# Reading a designed interface, swap by swap: a minibinder on an oxidase-like domain

The target is a pyridoxamine 5'-phosphate oxidase N-terminal domain-containing protein from an Actinomycetes bacterium. The binder is a minibinder of 87 residues.

Target sequence: MVNKITNKMQNFINEQKNLAFVATHDEDGKNNVAPKSLLSIGEDRIMFGDLYMDQSAENLLANEHLTIAVIDSDRCTGYQFKGKAKIITKGQVFNTAKKRFEEIGFPEPIHAVELKVEEIFFFEQGPEEMIEAA

Starting binder sequence: SRRLRRIKRGFYQFMEYARMLAMRLSDEGAKEFTKVTRKAGKKFAKAMAKGDEEKARKVFREYQRKYMKIMKKYRKKERKKKKRKRR

Computed backbone of the complex, before any changes:
Amino acid sequence: MVNKITNKMQNFINEQKNLAFVATHDEDGKNNVAPKSLLSIGEDRIMFGDLYMDQSAENLLANEHLTIAVIDSDRCTGYQFKGKAKIITKGQVFNTAKKRFEEIGFPEPIHAVELKVEEIFFFEQGPEEMIEAA
Amino acid sequence: SRRLRRIKRGFYQFMEYARMLAMRLSDEGAKEFTKVTRKAGKKFAKAMAKGDEEKARKVFREYQRKYMKIMKKYRKKERKKKKRKRR
Repeated sequence: MVNKITNKMQNFINEQKNLAFVATHDEDGKNNVAPKSLLSIGEDRIMFGDLYMDQSAENLLANEHLTIAVIDSDRCTGYQFKGKAKIITKGQVFNTAKKRFEEIGFPEPIHAVELKVEEIFFFEQGPEEMIEAA
Repeated sequence: SRRLRRIKRGFYQFMEYARMLAMRLSDEGAKEFTKVTRKAGKKFAKAMAKGDEEKARKVFREYQRKYMKIMKKYRKKERKKKKRKRR
């Protein structure tokens, strides 16, 4: 099991040409999936900003578990990152989210979300590894 | 209101999704999309602050139209590029 974000994975995420979706659930287990613009910020952290208090953010207030799927549909490669998330309203992570959103033309984010990665599943390495990790 | 919440969700999800696709364009195309996004986001935020559903929908439709124009423009440039490579 790989529990660190390698340089290859960081480049893949930060390339910004991938499709990225985050999965959360509420207290009753009702799922939500939403598109988010990701940034890898180290060996075990992935972040994104929220444009408003959406269902994903509301779910995280009650349930910290988060899964992120990042897919390159052109190359049929990708990763799932699973772990625990925090909503961040100040400091360096939030300032990074603000700067990122300004660069891409988005309104100022209301907060950042920082995922501490606990598990990584990928299909670049082959089907057997994906099956065992799932 | 329920309608305003649905419009807000649609607009911001479209913004995120459209960005993912627009970043696959050339740097020029991505920059053009960024300018359109910035202007649309400001107009939308104003409409939402006033609770103006009609204005919010109009801004959303205009943003979608401009996005489609940008995608069409830069796909055309990509087709011309591929044609030259085949010669």

No one has tested these proteins at the bench: the structures are computed, and each verdict of better or worse comes from a prediction model's own rating of the interface.

## The site

The binder lays two helices on the target. In the starting model, helix 1 does most of the work. Its Tyr12 packs on target Leu51 and Tyr52, Met15 on target Phe106 and Pro107, and Met20 on target Leu19, Ala20 and Pro35. Among these greasy contacts sit charged ones: binder Glu16 hydrogen-bonds to target Ser37, and binder Arg24 pairs with target Asp74. Helix 2 adds Thr34 and Thr37, near target Ile104 and Phe106, and Arg38, which pairs with target Glu102.

Each candidate below is compared with the best design so far, which at first is the starting design.

## Trial 1: isoleucine in place of Gly41

This swap put a bulky side chain on helix 2, and the candidate scored below the best design so far. Gly41 had made no steady contact with the target. Ile41 packed on target Phe106 and Pro107, but binder Met15 lost its contact with Pro107, and binder Arg38 lost both its hydrogen bond and its salt bridge with target Glu102. The new greasy contact probably did not repay the lost polar ones. Gly41 stayed.

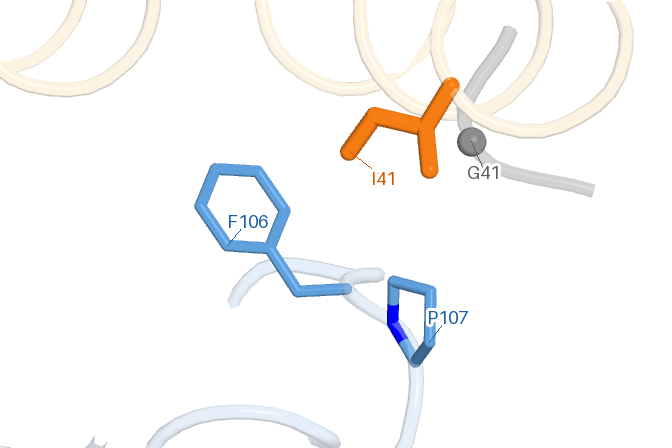
Isoleucine in place of Gly41 (old side chain gray, new one orange), with target Phe106 and Pro107 in blue. Each close-up shows one of several predicted models, with close polar atoms joined by dashes; the text follows the consensus of the predictions, so the two can differ.

## Trial 2: glutamine in place of Glu16, glutamate in place of Arg24

Both swaps fell on helix 1, and together they scored far below the best design so far. Glu16 had hydrogen-bonded to target Ser37, through both its side chain and its backbone, and had packed on Pro35, Lys36, Leu51 and Phe106. Gln16 kept only the packing on Pro35 and Phe106. Arg24 had held target Lys17, Ser73 and Asp74; Glu24 held nothing steadily. A negative charge near Asp74 is a likely problem, but the pair cannot show how much each swap cost. Neither was kept.

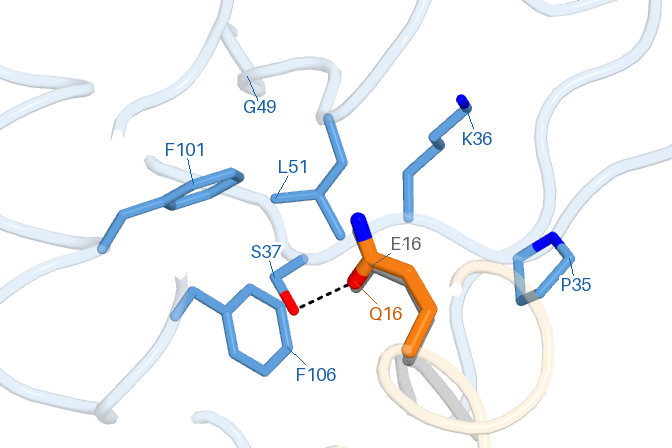
Glutamine in place of Glu16, with target Pro35, Lys36, Ser37, Gly49, Leu51, Phe101 and Phe106.

## Trial 3: glutamine in place of Ala45

Here a small residue on helix 2 gave way to a longer, polar one, and the candidate scored above the best design so far. Ala45 had made no steady contact with the target, whereas Gln45 packed on target Pro107. The extra length probably let the side chain reach a surface that alanine could not. Gln45 was carried forward into the new best design.

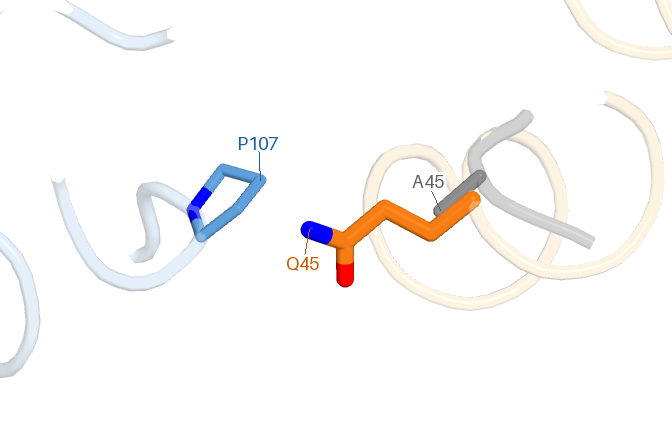
Glutamine in place of Ala45, with target Pro107.

## Trial 4: alanine in place of Met15, phenylalanine in place of Arg19

This double swap on helix 1 left the candidate scoring far below the best design so far. Met15 had packed on target Phe106 and Pro107; Ala15 reached only Phe106. Arg19 had hydrogen-bonded to target Gln16 and Ser37 while packing on Ile104 and Phe106. Phe19 kept the packing but lost the hydrogen bonds, as expected of a side chain with no polar group. The two losses came together, so their shares are unknown. Met15 and Arg19 both stayed.

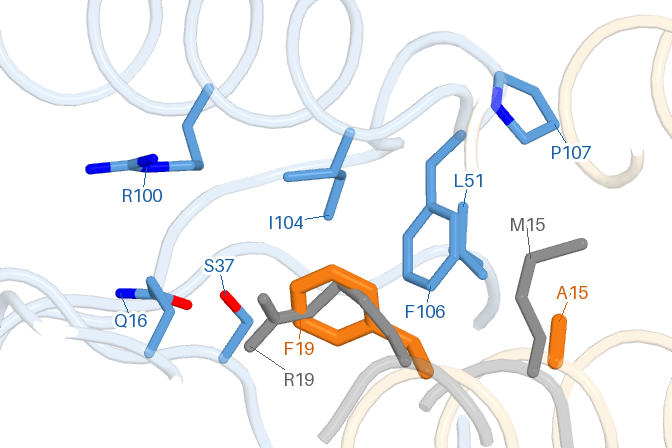
Alanine in place of Met15 and phenylalanine in place of Arg19, with target Gln16, Ser37, Leu51, Arg100, Ile104, Phe106 and Pro107.

## Trial 5: methionine in place of Tyr12, asparagine in place of Lys82

With one swap on helix 1 and the other far along helix 3, this candidate scored below the best design so far. Position 82 had no steady target contact before or after. Met12 still packed on target Leu51 and Tyr52 and added Pro107, yet binder Lys8 lost Tyr52, and binder Glu16 lost Pro35 and Lys36. Losing the aromatic ring may have mattered, though the pairing leaves some doubt. The design went on with Tyr12 and Lys82.

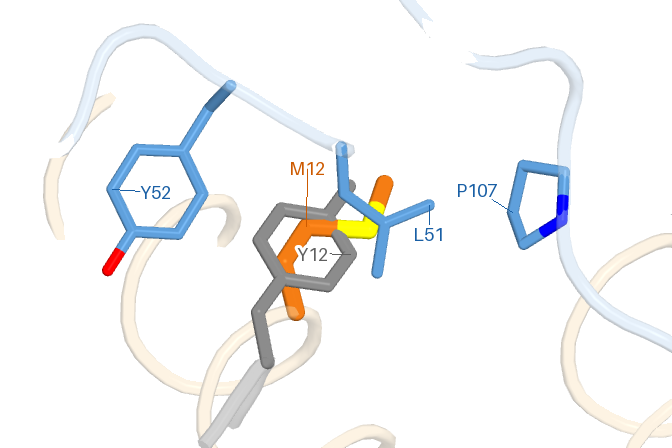
Methionine in place of Tyr12, with target Leu51, Tyr52 and Pro107.

## Trial 6: asparagine in place of Met15, aspartate in place of Glu16

Two neighbors on helix 1 changed at once, and the result scored far below the best design so far. Met15 had packed on target Phe106 and Pro107, and Glu16 had hydrogen-bonded to Ser37 beside its packing on Pro35, Lys36 and Phe106. For the candidate, the model's placement was too uncertain for any new contact to be read. Asn15 is polar where a greasy side chain had sat, and Asp16 is shorter than glutamate; either could have hurt. Both were dropped.

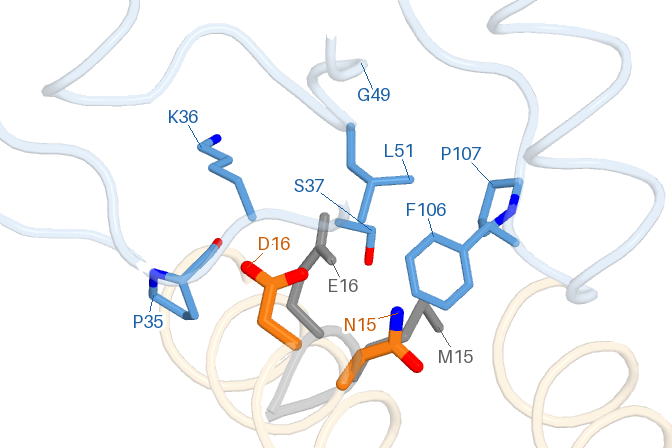
Asparagine in place of Met15 and aspartate in place of Glu16, laid onto the earlier design's pose, with target Pro35, Lys36, Ser37, Gly49, Leu51, Phe106 and Pro107.

## Trial 7: leucine in place of Tyr17, alanine in place of Met23

These helix 1 swaps, made together, scored above the best design so far. Tyr17 had made no steady contact; Leu17 packed on target Phe21 and Pro35, a sensible match of greasy with greasy. Met23 had only brushed target Gln16 and Lys17, while at Ala23 the binder's backbone hydrogen-bonded to Lys17. Nearby, binder Glu16 gained packing on Leu51, and binder Arg19 moved its hydrogen bond from Gln16's side chain to its backbone. Which swap helped more is unresolved, and both were carried forward.

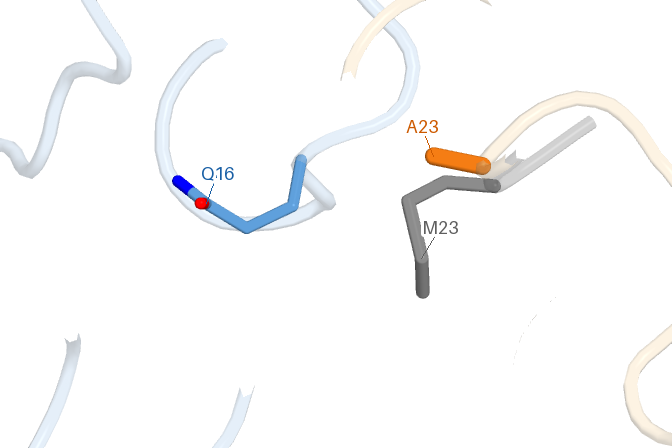
Alanine in place of Met23, with target Gln16.

## Trial 8: aspartate in place of Gln13, asparagine in place of Thr37

One swap lay on each of the two main helices, and the pair scored above the best design so far. Gln13 had scarcely met target Pro35, and Asp13 packed on it. Thr37 had packed on target Gly105 and Phe106; Asn37 kept that and added a side-chain hydrogen bond to the backbone of Ile104, which its polar amide makes plausible. Elsewhere, binder Arg24 gained Asn18 and Asp72, and binder Asp27 formed a salt bridge with target Lys17. Credit cannot be divided, and both swaps joined the best design.

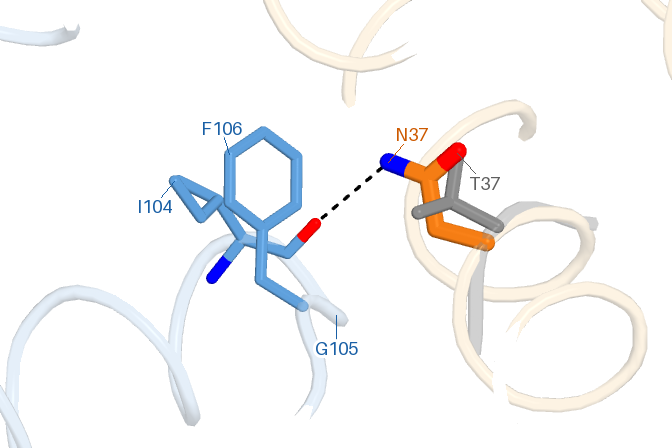
Asparagine in place of Thr37, with target Ile104, Gly105 and Phe106.

## Trial 9: glutamate in place of Arg9

Reversing the charge at this helix 1 position left the candidate scoring level with the best design so far. Arg9 had only grazed target Asn32, Val33 and Tyr52, and Glu9 only grazed Tyr52. With so little contact either way, charge here probably counts for little. Arg9 remained.

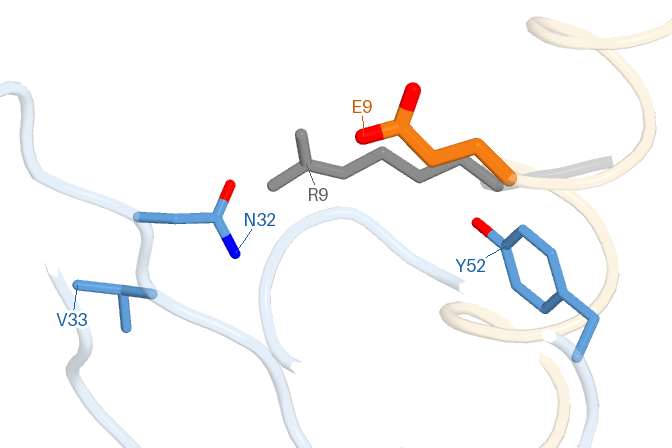
Glutamate in place of Arg9, with target Asn32, Val33 and Tyr52.

## Trial 10: glutamate in place of Arg24

Tried on its own this time, this helix 1 swap scored below the best design so far. Arg24 now formed salt bridges with target Asp72 and Asp74, hydrogen-bonded to Asn18 and to the backbone of Lys17, and packed on Lys17. Glu24 kept no steady contact, and the salt bridge between binder Asp27 and target Lys17 went too. Like charges facing each other are the probable cause. Arg24 was retained.

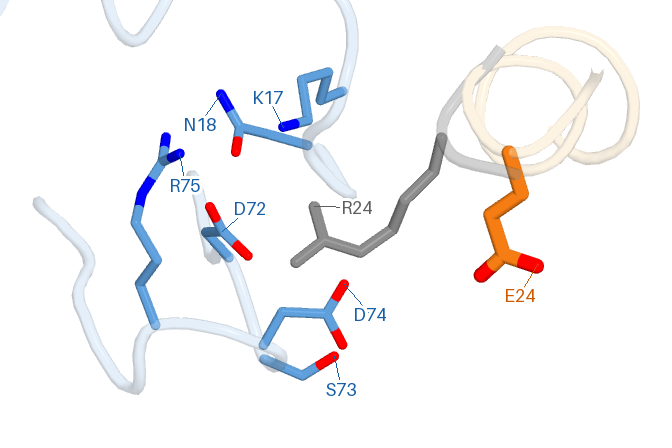
Glutamate in place of Arg24, with target Lys17, Asn18, Asp72, Ser73, Asp74 and Arg75.

## Trial 11: phenylalanine in place of Met15, aspartate in place of Arg38

This pair, one swap on each main helix, scored far below the best design so far. Phe15 kept Met15's packing on target Phe106 and Pro107 and even added Leu51. Arg38 had hydrogen-bonded through its side chain to the backbone of target Glu102 and packed on Gly105; Asp38 kept only a backbone-to-backbone hydrogen bond with Gly105. A negative charge near Glu102 is a reasonable suspect, but binder Arg24 also lost contacts, and the swaps were not separated. Neither went forward.

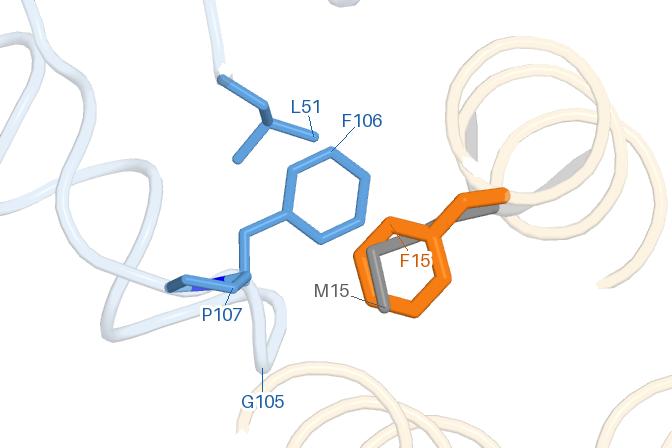
Phenylalanine in place of Met15, with target Leu51, Gly105, Phe106 and Pro107.

## Trial 12: phenylalanine in place of Asn37

A large aromatic side chain replaced a small polar one on helix 2, and the candidate scored below the best design so far. Asn37 had hydrogen-bonded to the backbone of target Ile104 and packed on Gly105 and Phe106. Phe37 just grazed Gly105. Other binder residues gained contacts, including a salt bridge from Arg38 to Glu102, but Arg19 lost its hydrogen bonds to Gln16 and Ser37. Phenylalanine's side chain cannot replace the lost hydrogen bond, which may explain the drop. Asn37 held its place.

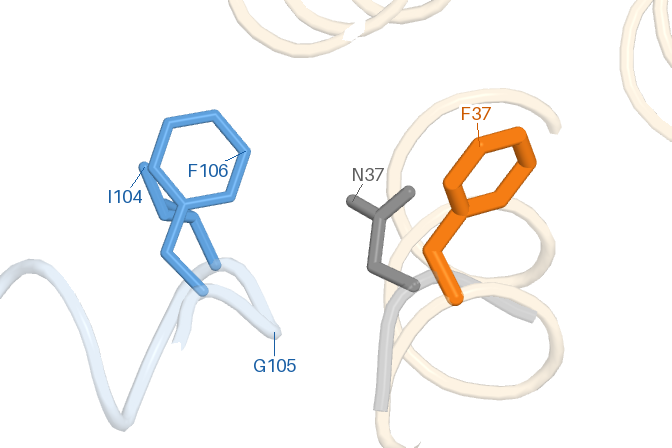
Phenylalanine in place of Asn37, with target Ile104, Gly105 and Phe106.

## Trial 13: leucine in place of Asp13, serine in place of Arg24

Together, these helix 1 swaps scored below the best design so far. Leu13 packed on target Pro35 just as Asp13 had. Ser24 kept only the packing on target Lys17, giving up the hydrogen bonds and both salt bridges, to Asp72 and Asp74. Serine is short and uncharged, so the lost charge pairing probably contributed, although the part played by Leu13 is unknown. Asp13 and Arg24 were kept.

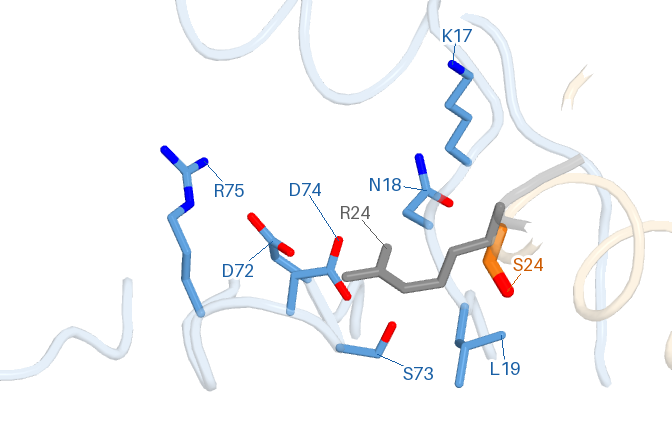
Serine in place of Arg24, with target Lys17, Asn18, Leu19, Asp72, Ser73, Asp74 and Arg75.

## Trial 14: asparagine in place of Thr34

This helix 2 candidate scored below the best design so far, despite a local gain. Asn34 kept Thr34's packing on target Ile104 and added a side-chain hydrogen bond to the backbone of Glu103. Meanwhile binder Arg24 lost its hydrogen bonds to Asn18 and the backbone of Lys17, along with its packing on Asp72. The contacts at position 34 do not explain the result. Thr34 stayed.

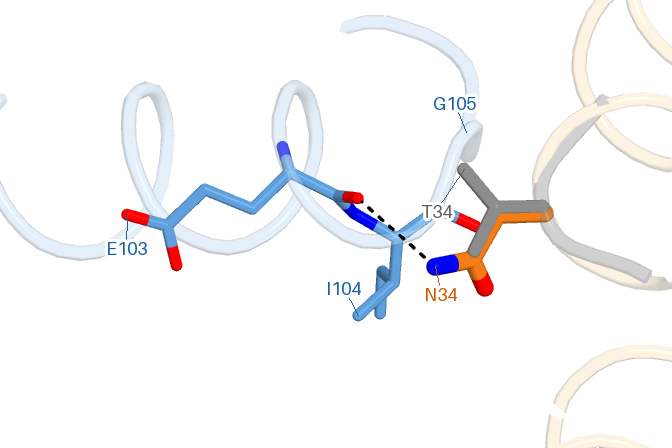
Asparagine in place of Thr34, with target Glu103, Ile104 and Gly105.

## Trial 15: arginine in place of Tyr12

With a charged side chain in place of an aromatic one on helix 1, the candidate scored below the best design so far. Arg12 still packed on target Leu51 and Tyr52 and gained a salt bridge with Asp54, but it also sat close to Lys36, another positive charge. Binder Arg24 again lost Asn18 and Asp72. As with methionine here, the missing aromatic ring may be the cost. Tyr12 was kept.

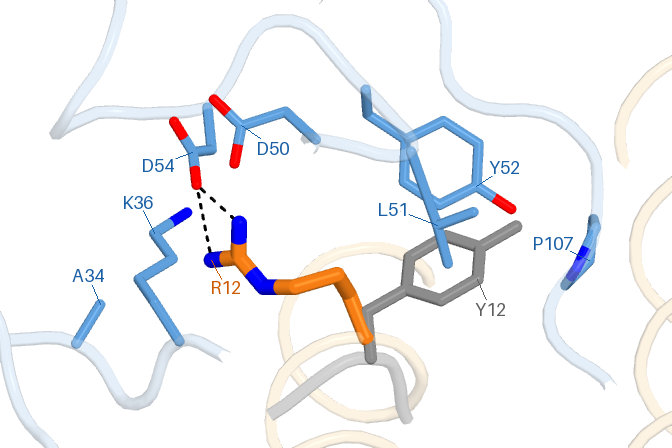
Arginine in place of Tyr12, with target Ala34, Lys36, Asp50, Leu51, Tyr52, Asp54 and Pro107.

## Trial 16: alanine in place of Arg19

Trimming this helix 1 side chain gave a candidate that scored below the best design so far. Arg19 had hydrogen-bonded to target Ser37 and the backbone of Gln16 and packed on Ile104 and Phe106, all while lying near the like-charged Arg100. Ala19 kept only Phe106. Alanine is too small and nonpolar to replace those hydrogen bonds, and this loss probably outweighed any relief from Arg100. Arg19 stayed.

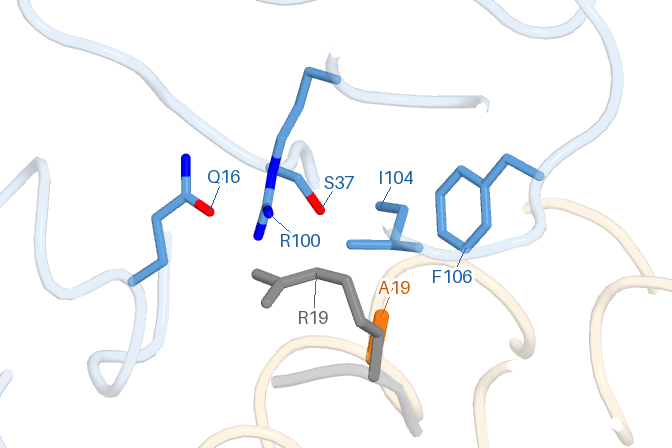
Alanine in place of Arg19, with target Gln16, Ser37, Arg100, Ile104 and Phe106.

## The final design

The overall best is the design that emerged from trial 8. It carries Asp13, Leu17, Ala23, Asn37 and Gln45, and it scored far above the starting design. The model is confident in this interface, though whether the protein really binds is unknown.

Final binder sequence: SRRLRRIKRGFYDFMELARMLAARLSDEGAKEFTKVNRKAGKKFQKAMAKGDEEKARKVFREYQRKYMKIMKKYRKKERKKKKRKRR

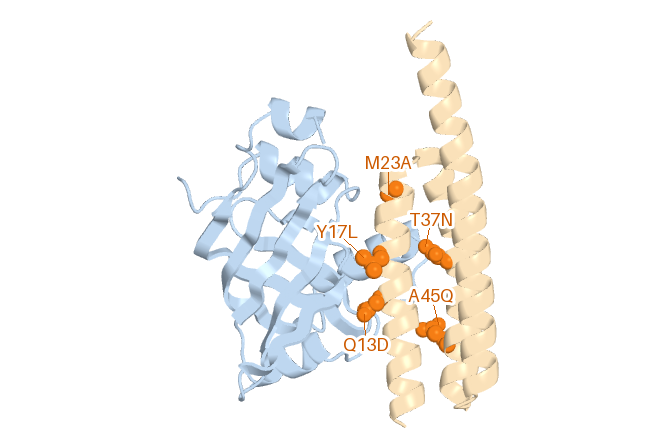
The whole final complex, target pale blue and binder pale orange, with the side chains that differ from the start as orange spheres.

## What this target wants from a binder

The predictions favor a first helix that alternates greasy and charged contacts. At position 24 they favor a long, positive side chain facing target Asp72 and Asp74: glutamate scored lower alone, and both pairs that replaced this arginine also fell. Arginine at 19 is favored too, since it can both hydrogen-bond and pack; alanine alone scored lower, as did a pair containing phenylalanine. At position 12, tyrosine suits target Leu51 and Tyr52 better than arginine did, and probably better than methionine.

Met15 and Glu16 look important, but the evidence is less direct. Every candidate that changed either one scored far lower, yet always with a second swap. Keeping a greasy residue at 15, facing target Phe106 and Pro107, and glutamate at 16, beside Ser37, is the cautious choice. Leucine at 17 offers a greasy contact for Phe21 and Pro35, though it was tested only alongside Ala23.

On the second helix, the predictions favor modest, polar side chains near target Ile104, Gly105 and Phe106. Asparagine at 37 came in with a winning pair, and phenylalanine there scored lower. Threonine at 34 did better than asparagine, for reasons the contacts leave open. Glutamine at 45 helped by itself by reaching Pro107, while isoleucine at 41 did not pay. Arginine at 38 is worth keeping near Glu102, though its replacement was tried only in a pair.

What to avoid, then, is negative charge facing Asp72 and Asp74, the loss of side chains that both pack and hydrogen-bond, and bulk added to helix 2 for the sake of one more greasy contact. Position 9, at the margin, seems free to vary. A new contact is not a gain in itself: several candidates made one and still scored lower.